Q: The target is a serine aminopeptidase S33 domain-containing protein from Bacillota.

Target sequence: MRLMMLYGVNCTKDVWNHIVPYFKNFEIDYVEYPHEITSTAKKVDDITEWVYKNYNQHHYDAIIGHSLGGIIAMQLITKYKMKVDKLIYLDTNLKPANKFYRNLMTQKNMEKYGVSILQILNKERRFYTDELLESIQVDFDYTNLVNEIPQNIYAIYGDRGMPEYPNKIQDLNLSPQTLSNLNLVFIHNSCHMIMVENPKQLSEVIKKILEAK

Starting antibody Fv, each chain numbered sequentially: VH: EVQLQESGPSLVKPSQTLSLTCSVTGDSVSRNDWSWIRKFPGNKLEYMGYIKRNGNTYYHPSLKSRISITRDTSKNQYYLQLNSVTTEDTATYYCASDDLRVWGAGTTVTVSS VL: DIVLTQSPATLSVTPGDSVSLSCRASQSIVLFLHWYQQKSHESPRLLIKYTLLLMSGIPSRFSGSGSGTDFTLSINSVETEDFGMYFCQQSSEWPETFGGGTKLEIK

This is the structural model for those sequences.
Amino acid sequence: MRLMMLYGVNCTKDVWNHIVPYFKNFEIDYVEYPHEITSTAKKVDDITEWVYKNYNQHHYDAIIGHSLGGIIAMQLITKYKMKVDKLIYLDTNLKPANKFYRNLMTQKNMEKYGVSILQILNKERRFYTDELLESIQVDFDYTNLVNEIPQNIYAIYGDRGMPEYPNKIQDLNLSPQTLSNLNLVFIHNSCHMIMVENPKQLSEVIKKILEAK
Amino acid sequence: EVQLQESGPSLVKPSQTLSLTCSVTGDSVSRNDWSWIRKFPGNKLEYMGYIKRNGNTYYHPSLKSRISITRDTSKNQYYLQLNSVTTEDTATYYCASDDLRVWGAGTTVTVSS
Amino acid sequence: DIVLTQSPATLSVTPGDSVSLSCRASQSIVLFLHWYQQKSHESPRLLIKYTLLLMSGIPSRFSGSGSGTDFTLSINSVETEDFGMYFCQQSSEWPETFGGGTKLEIK
């Protein structure tokens, strides 16, 4: 199986380090965006174009996109028609997130990983344009990309440590049409940084998705 | 772009009810959580409470007996009602998104006889 | 309620100086400390979330540090536009609370 891993804005491929041991038998492209590309990108499409130009030669059993990486994955399929069997995204906001979906990590995980993660985010931020950052934080809507994708889409979110929260689907703020195109999965005791916060359960869920028809 | 604007009286007498309106543009009041914050003379800020998209409300414990936050989706507005005001309620009142990223301009309310 | 104590109350500096503003919490709030700027006749503006994360559009001369109970906002080479009030705010537990503020003023 061949997989592509796309991290989100202000990250590096190191965000995947905790899941790497669970995928030893997989051929995985951990894509890393050059700073010369991110420092000039004015929109997400500019990063997506670079990814396509450098990774278009393989068939991927799945693309796994975290946060902004989910939007990049959708654009690779819709704009560039990349050969991909399944799309998985991790805590990607198709529209501006509400309070339930804005937490970076649980309190426990902030104590354990917060300093190292926030330092990476803060260092990498300077290699992104203000125009791009504003386009993905305040006033955006990528729900139309979901409607253009014929593949099964697996939308994985952290449950924020509240597995019985009654409004978690409502708080996504997605139309019934968009929701009908998504297979929603919630990972226990995690927020935005799912691959850091609960790598074991995330890896189990991804492998189950890859086995499904 | 989300914008918030407060409106209401600038002067309220003690023991009366303070009523303020926040007009929301660029977003639906029913799709997000919305807050009221006040700033006292002397620059002390207080998070008064918020209303969630499902209609549930959460209030500062010191205000719980006299505060009400409501909304009207047809007007795209949400409201603050503070009963039985005293001079200690004199402040600048702000509406804000629940994450405090977007704030209204603020409206100064004086409680005086 | 979690009390946030900011110091100093007023900080007088010349443009080009580097400054540090302190916020201390009455109990651990981990990294759930956020910084706001409020200039005269303006509403508050979010500068930093989670102690360290600089918000979009905020100049890189602003930075945050600390954890637990002791937090610092740093401004490297203050510019004339930076003068005003600075507040810290915690989101670790309800009710969310603010510090008393630090006034940054021209010397």

A: All structures and binding effects here are computed, not measured.

Q: The first candidate has tyrosine in place of heavy Asn32, which grazes target Asn98, and glutamate in place of light Tyr50, which hydrogen-bonds to target Arg102's backbone and rests on Leu104, Met110 and Leu118. How does it fare?

A: It is inferior by the score, with no reliable pose, so the start remains the running best. A charge probably suits that hydrophobic patch poorly, though either swap could be responsible.

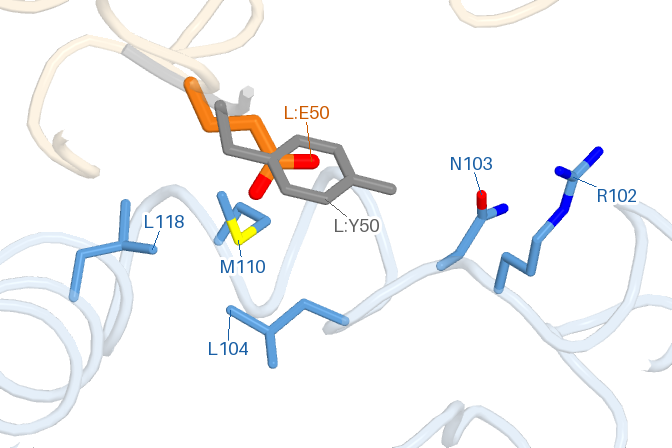
Glutamate (new, orange) in place of light Tyr50 (old, gray), with target residues Arg102, Leu104, Met110 and Leu118 in blue. Dashes in these pictures mark polar contacts in a single prediction; the text follows the consensus of the predictions, so the two can differ.

Q: What about serine in place of heavy Asn54, which lies against target Asn167?

A: The calculation disfavors it, and it is dropped. No dependable pose emerges; serine may be too short to maintain the contact.

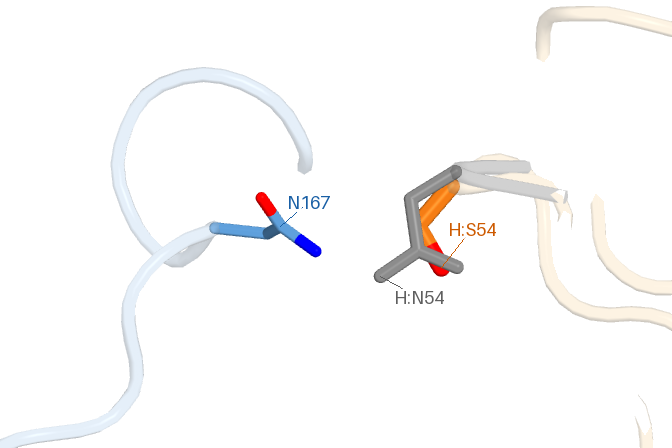
Serine in place of heavy Asn54, overlaid on the earlier pose beside target Asn167.

Q: And threonine in place of light Ser92, which brushes target Gln107?

A: This is far superior by the score and becomes the running best. Threonine still only brushes Gln107. Elsewhere, light Leu54 gains a backbone hydrogen bond to target Asn122, while light Met55 loses one to Arg125. The branched side chain might steady its loop, but the contacts hardly explain so large a gain.

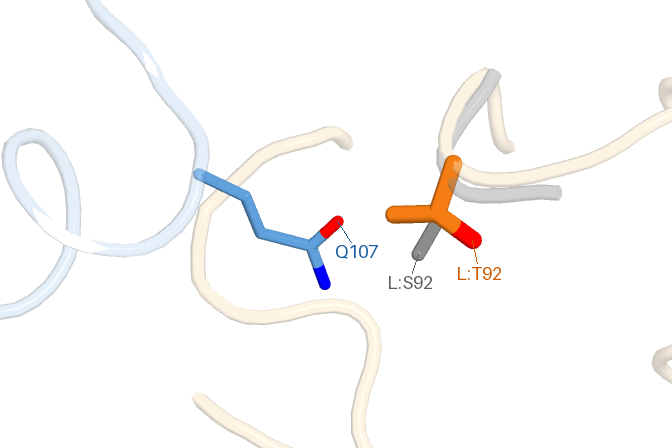
Threonine in place of light Ser92, beside target Gln107.

Q: Suppose glutamate goes in place of heavy Asp33 and serine in place of light Thr92. The old residues lightly touch target Lys99 and Gln107, respectively.

A: The pair is predicted to be very damaging and is discarded. Glutamate packs against Lys99 and serine still skims Gln107, but the pose shifts, and light Leu52 and Leu54 lose backbone hydrogen bonds to target Asn122. Undoing the threonine gain could account for the loss, so glutamate's share is unclear.

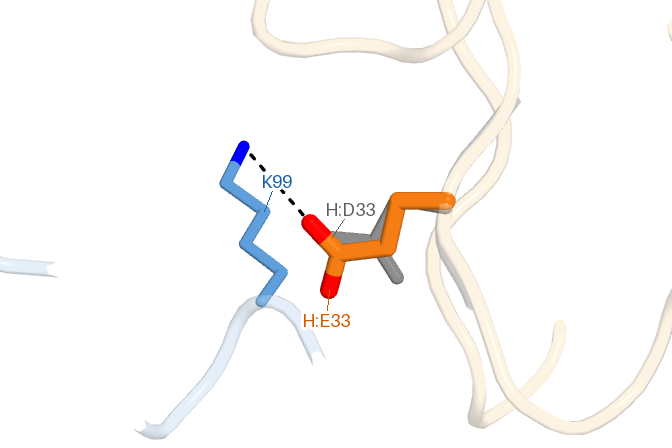
Glutamate in place of heavy Asp33 near target Lys99, with the old binder overlaid on the new pose.

Q: How about aspartate in place of light Thr92, at the edge of target Gln107?

A: It is strongly disfavored by the calculation and yields no trustworthy pose. Threonine stays. Since it outperforms both serine and aspartate, a small, neutral, branched residue seems to suit this position.

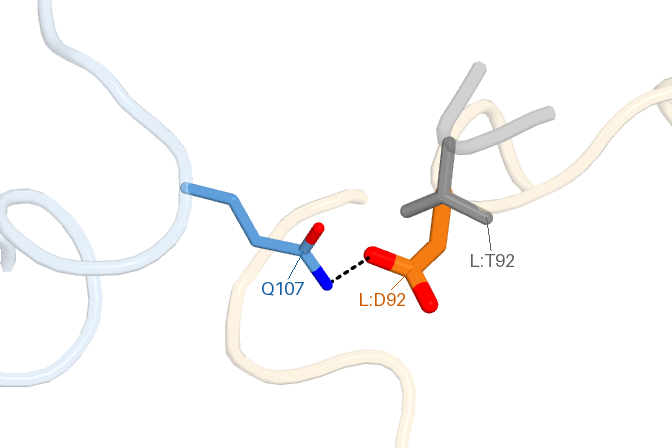
Aspartate in place of light Thr92, near target Gln107.

Q: Light Phe32 sits against target Gln107 and Met110. What does leucine do in its place?

A: The candidate is far inferior by the score, so phenylalanine stays. The pose is uncertain, but leucine may lack the broad, flat face needed to cover those side chains.

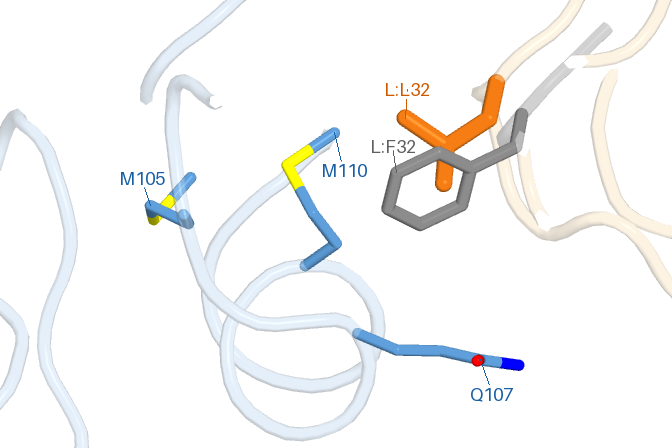
Leucine in place of light Phe32, with target Met105, Gln107 and Met110.

Q: Take serine in place of heavy Val29, which has no consistent target contact, with isoleucine in place of heavy Asn54, now just grazing target Asn167.

A: Together they are predicted to be advantageous, giving a new running best. Serine makes no consistent contact either, while isoleucine packs against Asn167. Heavy Lys52 gains a salt bridge to target Asp171, and heavy Tyr50 settles against target Lys99 as heavy Asp98 leaves it. Fuller packing at position 54 would fit serine's earlier loss there, but neither swap is tested alone.

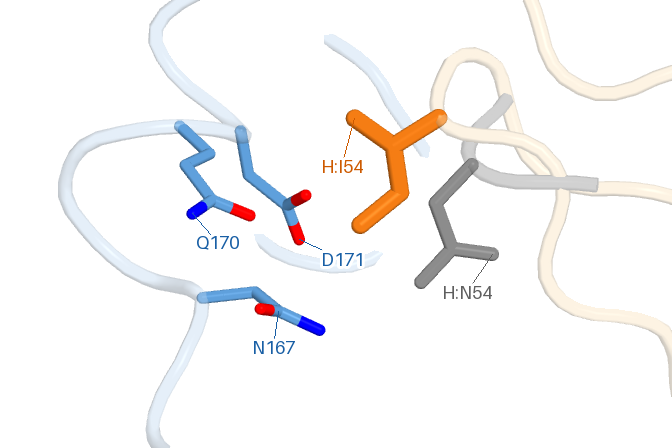
Isoleucine in place of heavy Asn54, with target Asn167, Gln170 and Asp171.

Q: Heavy Asp33 now hydrogen-bonds to target Lys99's backbone, while heavy Asp99 forms a salt bridge with Lys99 and leans on Arg102. What about lysine in place of Asp33 and glutamate in place of Asp99?

A: The calculation strongly disfavors the pair, and neither is kept. No convincing pose is found. Lysine likely meets repulsion from this positive patch, although glutamate's extra length could also matter.

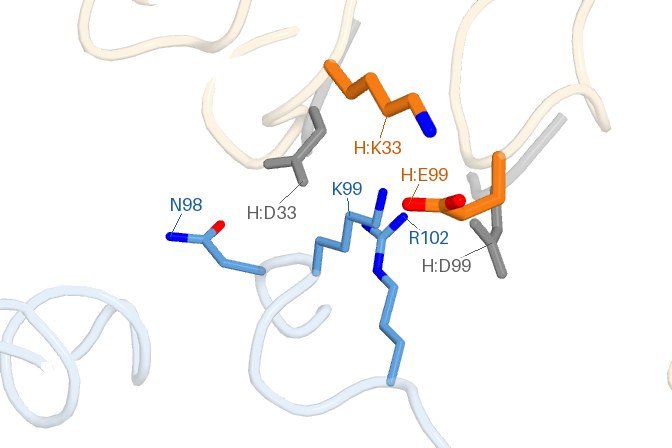
Lysine in place of heavy Asp33 and glutamate in place of heavy Asp99, near target Asn98, Lys99 and Arg102.

Q: And leucine in place of heavy Arg53, which lies against target Asn173 and hydrogen-bonds to it?

A: Superior by the score, this becomes the running best. Leucine scarcely reaches Asn173, but heavy Lys52 now packs against target Asp171 and heavy Ile54 against Gln170. Light Tyr50 also gains a hydrogen bond to target Leu104's backbone. Removing the long arginine may let its neighbors settle closer.

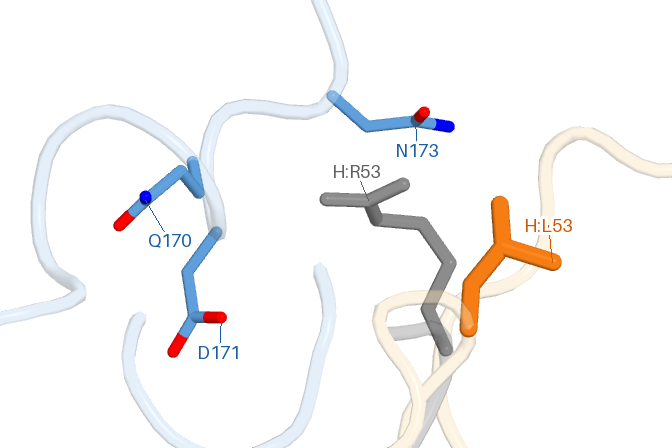
Leucine in place of heavy Arg53, with target Gln170, Asp171 and Asn173.

Q: Heavy Asp33 now forms a salt bridge with target Arg102. What happens with asparagine in its place?

A: The swap is predicted to be severely damaging, so aspartate stays. Asparagine only grazes target Lys99, and the bridge is gone. Heavy Arg31 loses its hydrogen bond to target Val138's backbone, and heavy Asn32 its contacts with Asn98 and Asn173. Because the shape barely changes, the negative charge appears important.

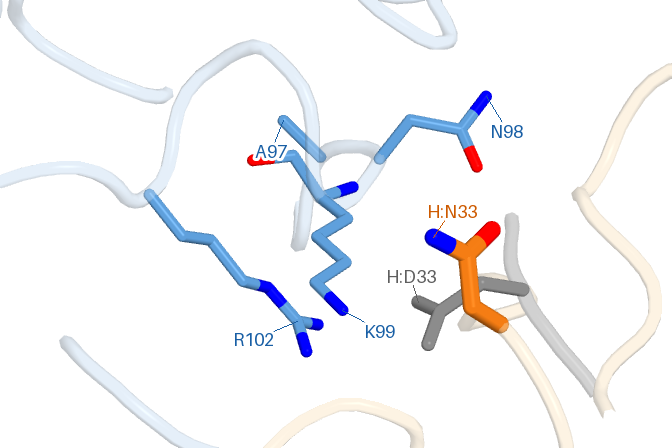
Asparagine in place of heavy Asp33, near target Asn98, Lys99 and Arg102.

Q: What of isoleucine in place of light Leu53, which rests on target Leu121 and Asn122?

A: It is far inferior by the score and is set aside. Isoleucine keeps those contacts and adds target Leu118, yet light Leu52 loses its backbone hydrogen bond to Asn122, and heavy Lys52 its packing against Asp171. Branching nearer the backbone may disturb the loop, but with new contacts also forming elsewhere, the size of the loss is unexplained.

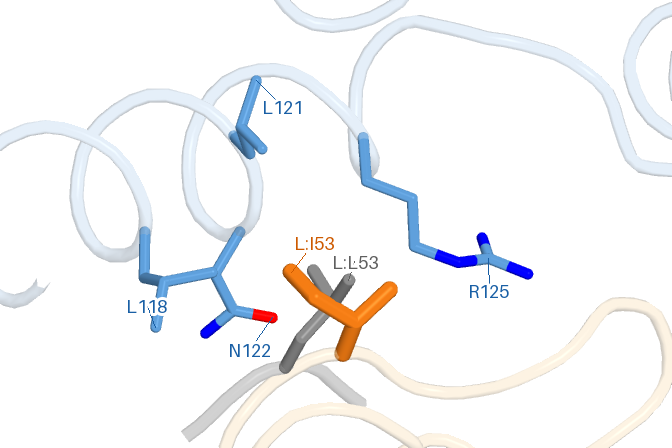
Isoleucine in place of light Leu53, with target Leu118, Leu121 and Asn122.

Q: Light Tyr50 hydrogen-bonds to target Leu104's backbone and covers Leu104, Met110 and Leu118. How does leucine do in its place?

A: The calculation disfavors it, and tyrosine remains. Leucine preserves the packing but cannot make the hydrogen bond, and heavy Arg31 and Asn32 lose contacts too. The site seems to want both a hydrophobic surface and a hydroxyl, consistent with the earlier glutamate candidate.

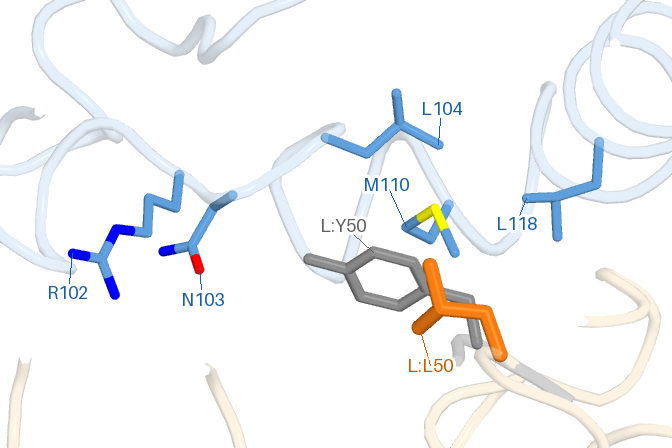
Leucine in place of light Tyr50, with target Leu104, Met110 and Leu118.

Q: And tyrosine in place of light Phe32, which lies against target Gln107 and Met110?

A: This candidate is inferior by the score and is not kept. Tyrosine retains both contacts and adds a hydrogen bond to target Met105's backbone. That bond may not repay the cost of taking the hydroxyl out of water. Still, the loss is smaller than leucine's, suggesting the ring matters.

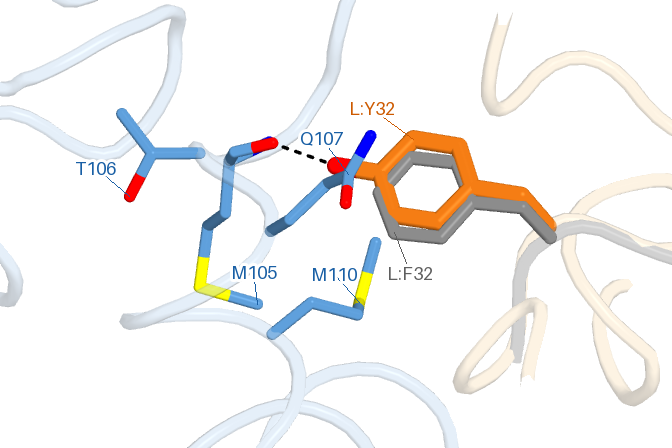
Tyrosine in place of light Phe32, with target Met105, Gln107 and Met110.

Q: Heavy Asp27 sits near target Asp139, which shares its charge. What about lysine in its place?

A: It is favored by the calculation and becomes the running best. Lysine packs against Asp139. No salt bridge is evident, so relief of repulsion is the likely reason.

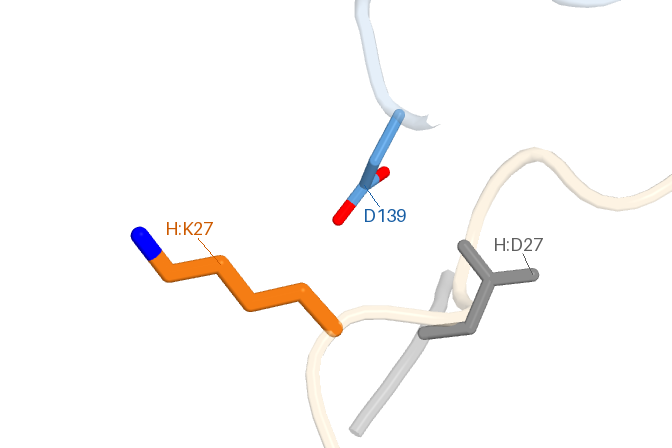
Lysine in place of heavy Asp27, beside target Asp139.

Q: Which design is best overall?

A: That one, far superior to the start by the score and with a confidently predicted interface. It carries heavy Lys27, Ser29, Leu53 and Ile54, plus light Thr92.

Final sequence: VH: EVQLQESGPSLVKPSQTLSLTCSVTGKSSSRNDWSWIRKFPGNKLEYMGYIKLIGNTYYHPSLKSRISITRDTSKNQYYLQLNSVTTEDTATYYCASDDLRVWGAGTTVTVSS VL: DIVLTQSPATLSVTPGDSVSLSCRASQSIVLFLHWYQQKSHESPRLLIKYTLLLMSGIPSRFSGSGSGTDFTLSINSVETEDFGMYFCQQSTEWPETFGGGTKLEIK

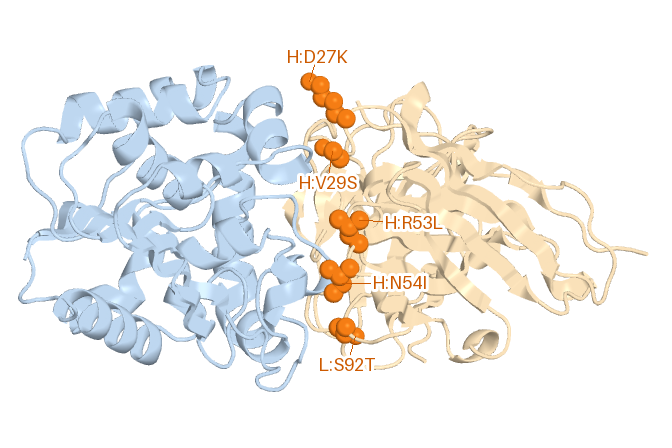
The final complex, with the target pale blue, the binder pale orange and side chains that differ from the start as orange spheres.

Q: What does this target want from a binder?

A: The predictions favor acids facing target Lys99 and Arg102: heavy Asp33 has the clearest support, joined by heavy Asp98, heavy Asp99 and light Glu96. Target Asp139 and Asp171 suit lysines at heavy 27 and 52. Nearby, leucine is preferred to arginine at heavy 53, and isoleucine at heavy 54 fits against target Asn167 and Gln170, though it is only tested in a pair.

Across the target surface from Leu104 to Asn122, the predictions favor light Tyr50 for its ring and hydroxyl, light Phe32 for its plain ring, light Leu53 for its shape and light Thr92 beside Gln107. They argue against removing the charge at heavy 33, shrinking heavy 54 to serine, replacing either light-chain ring with leucine, and putting isoleucine at light 53 or aspartate at light 92.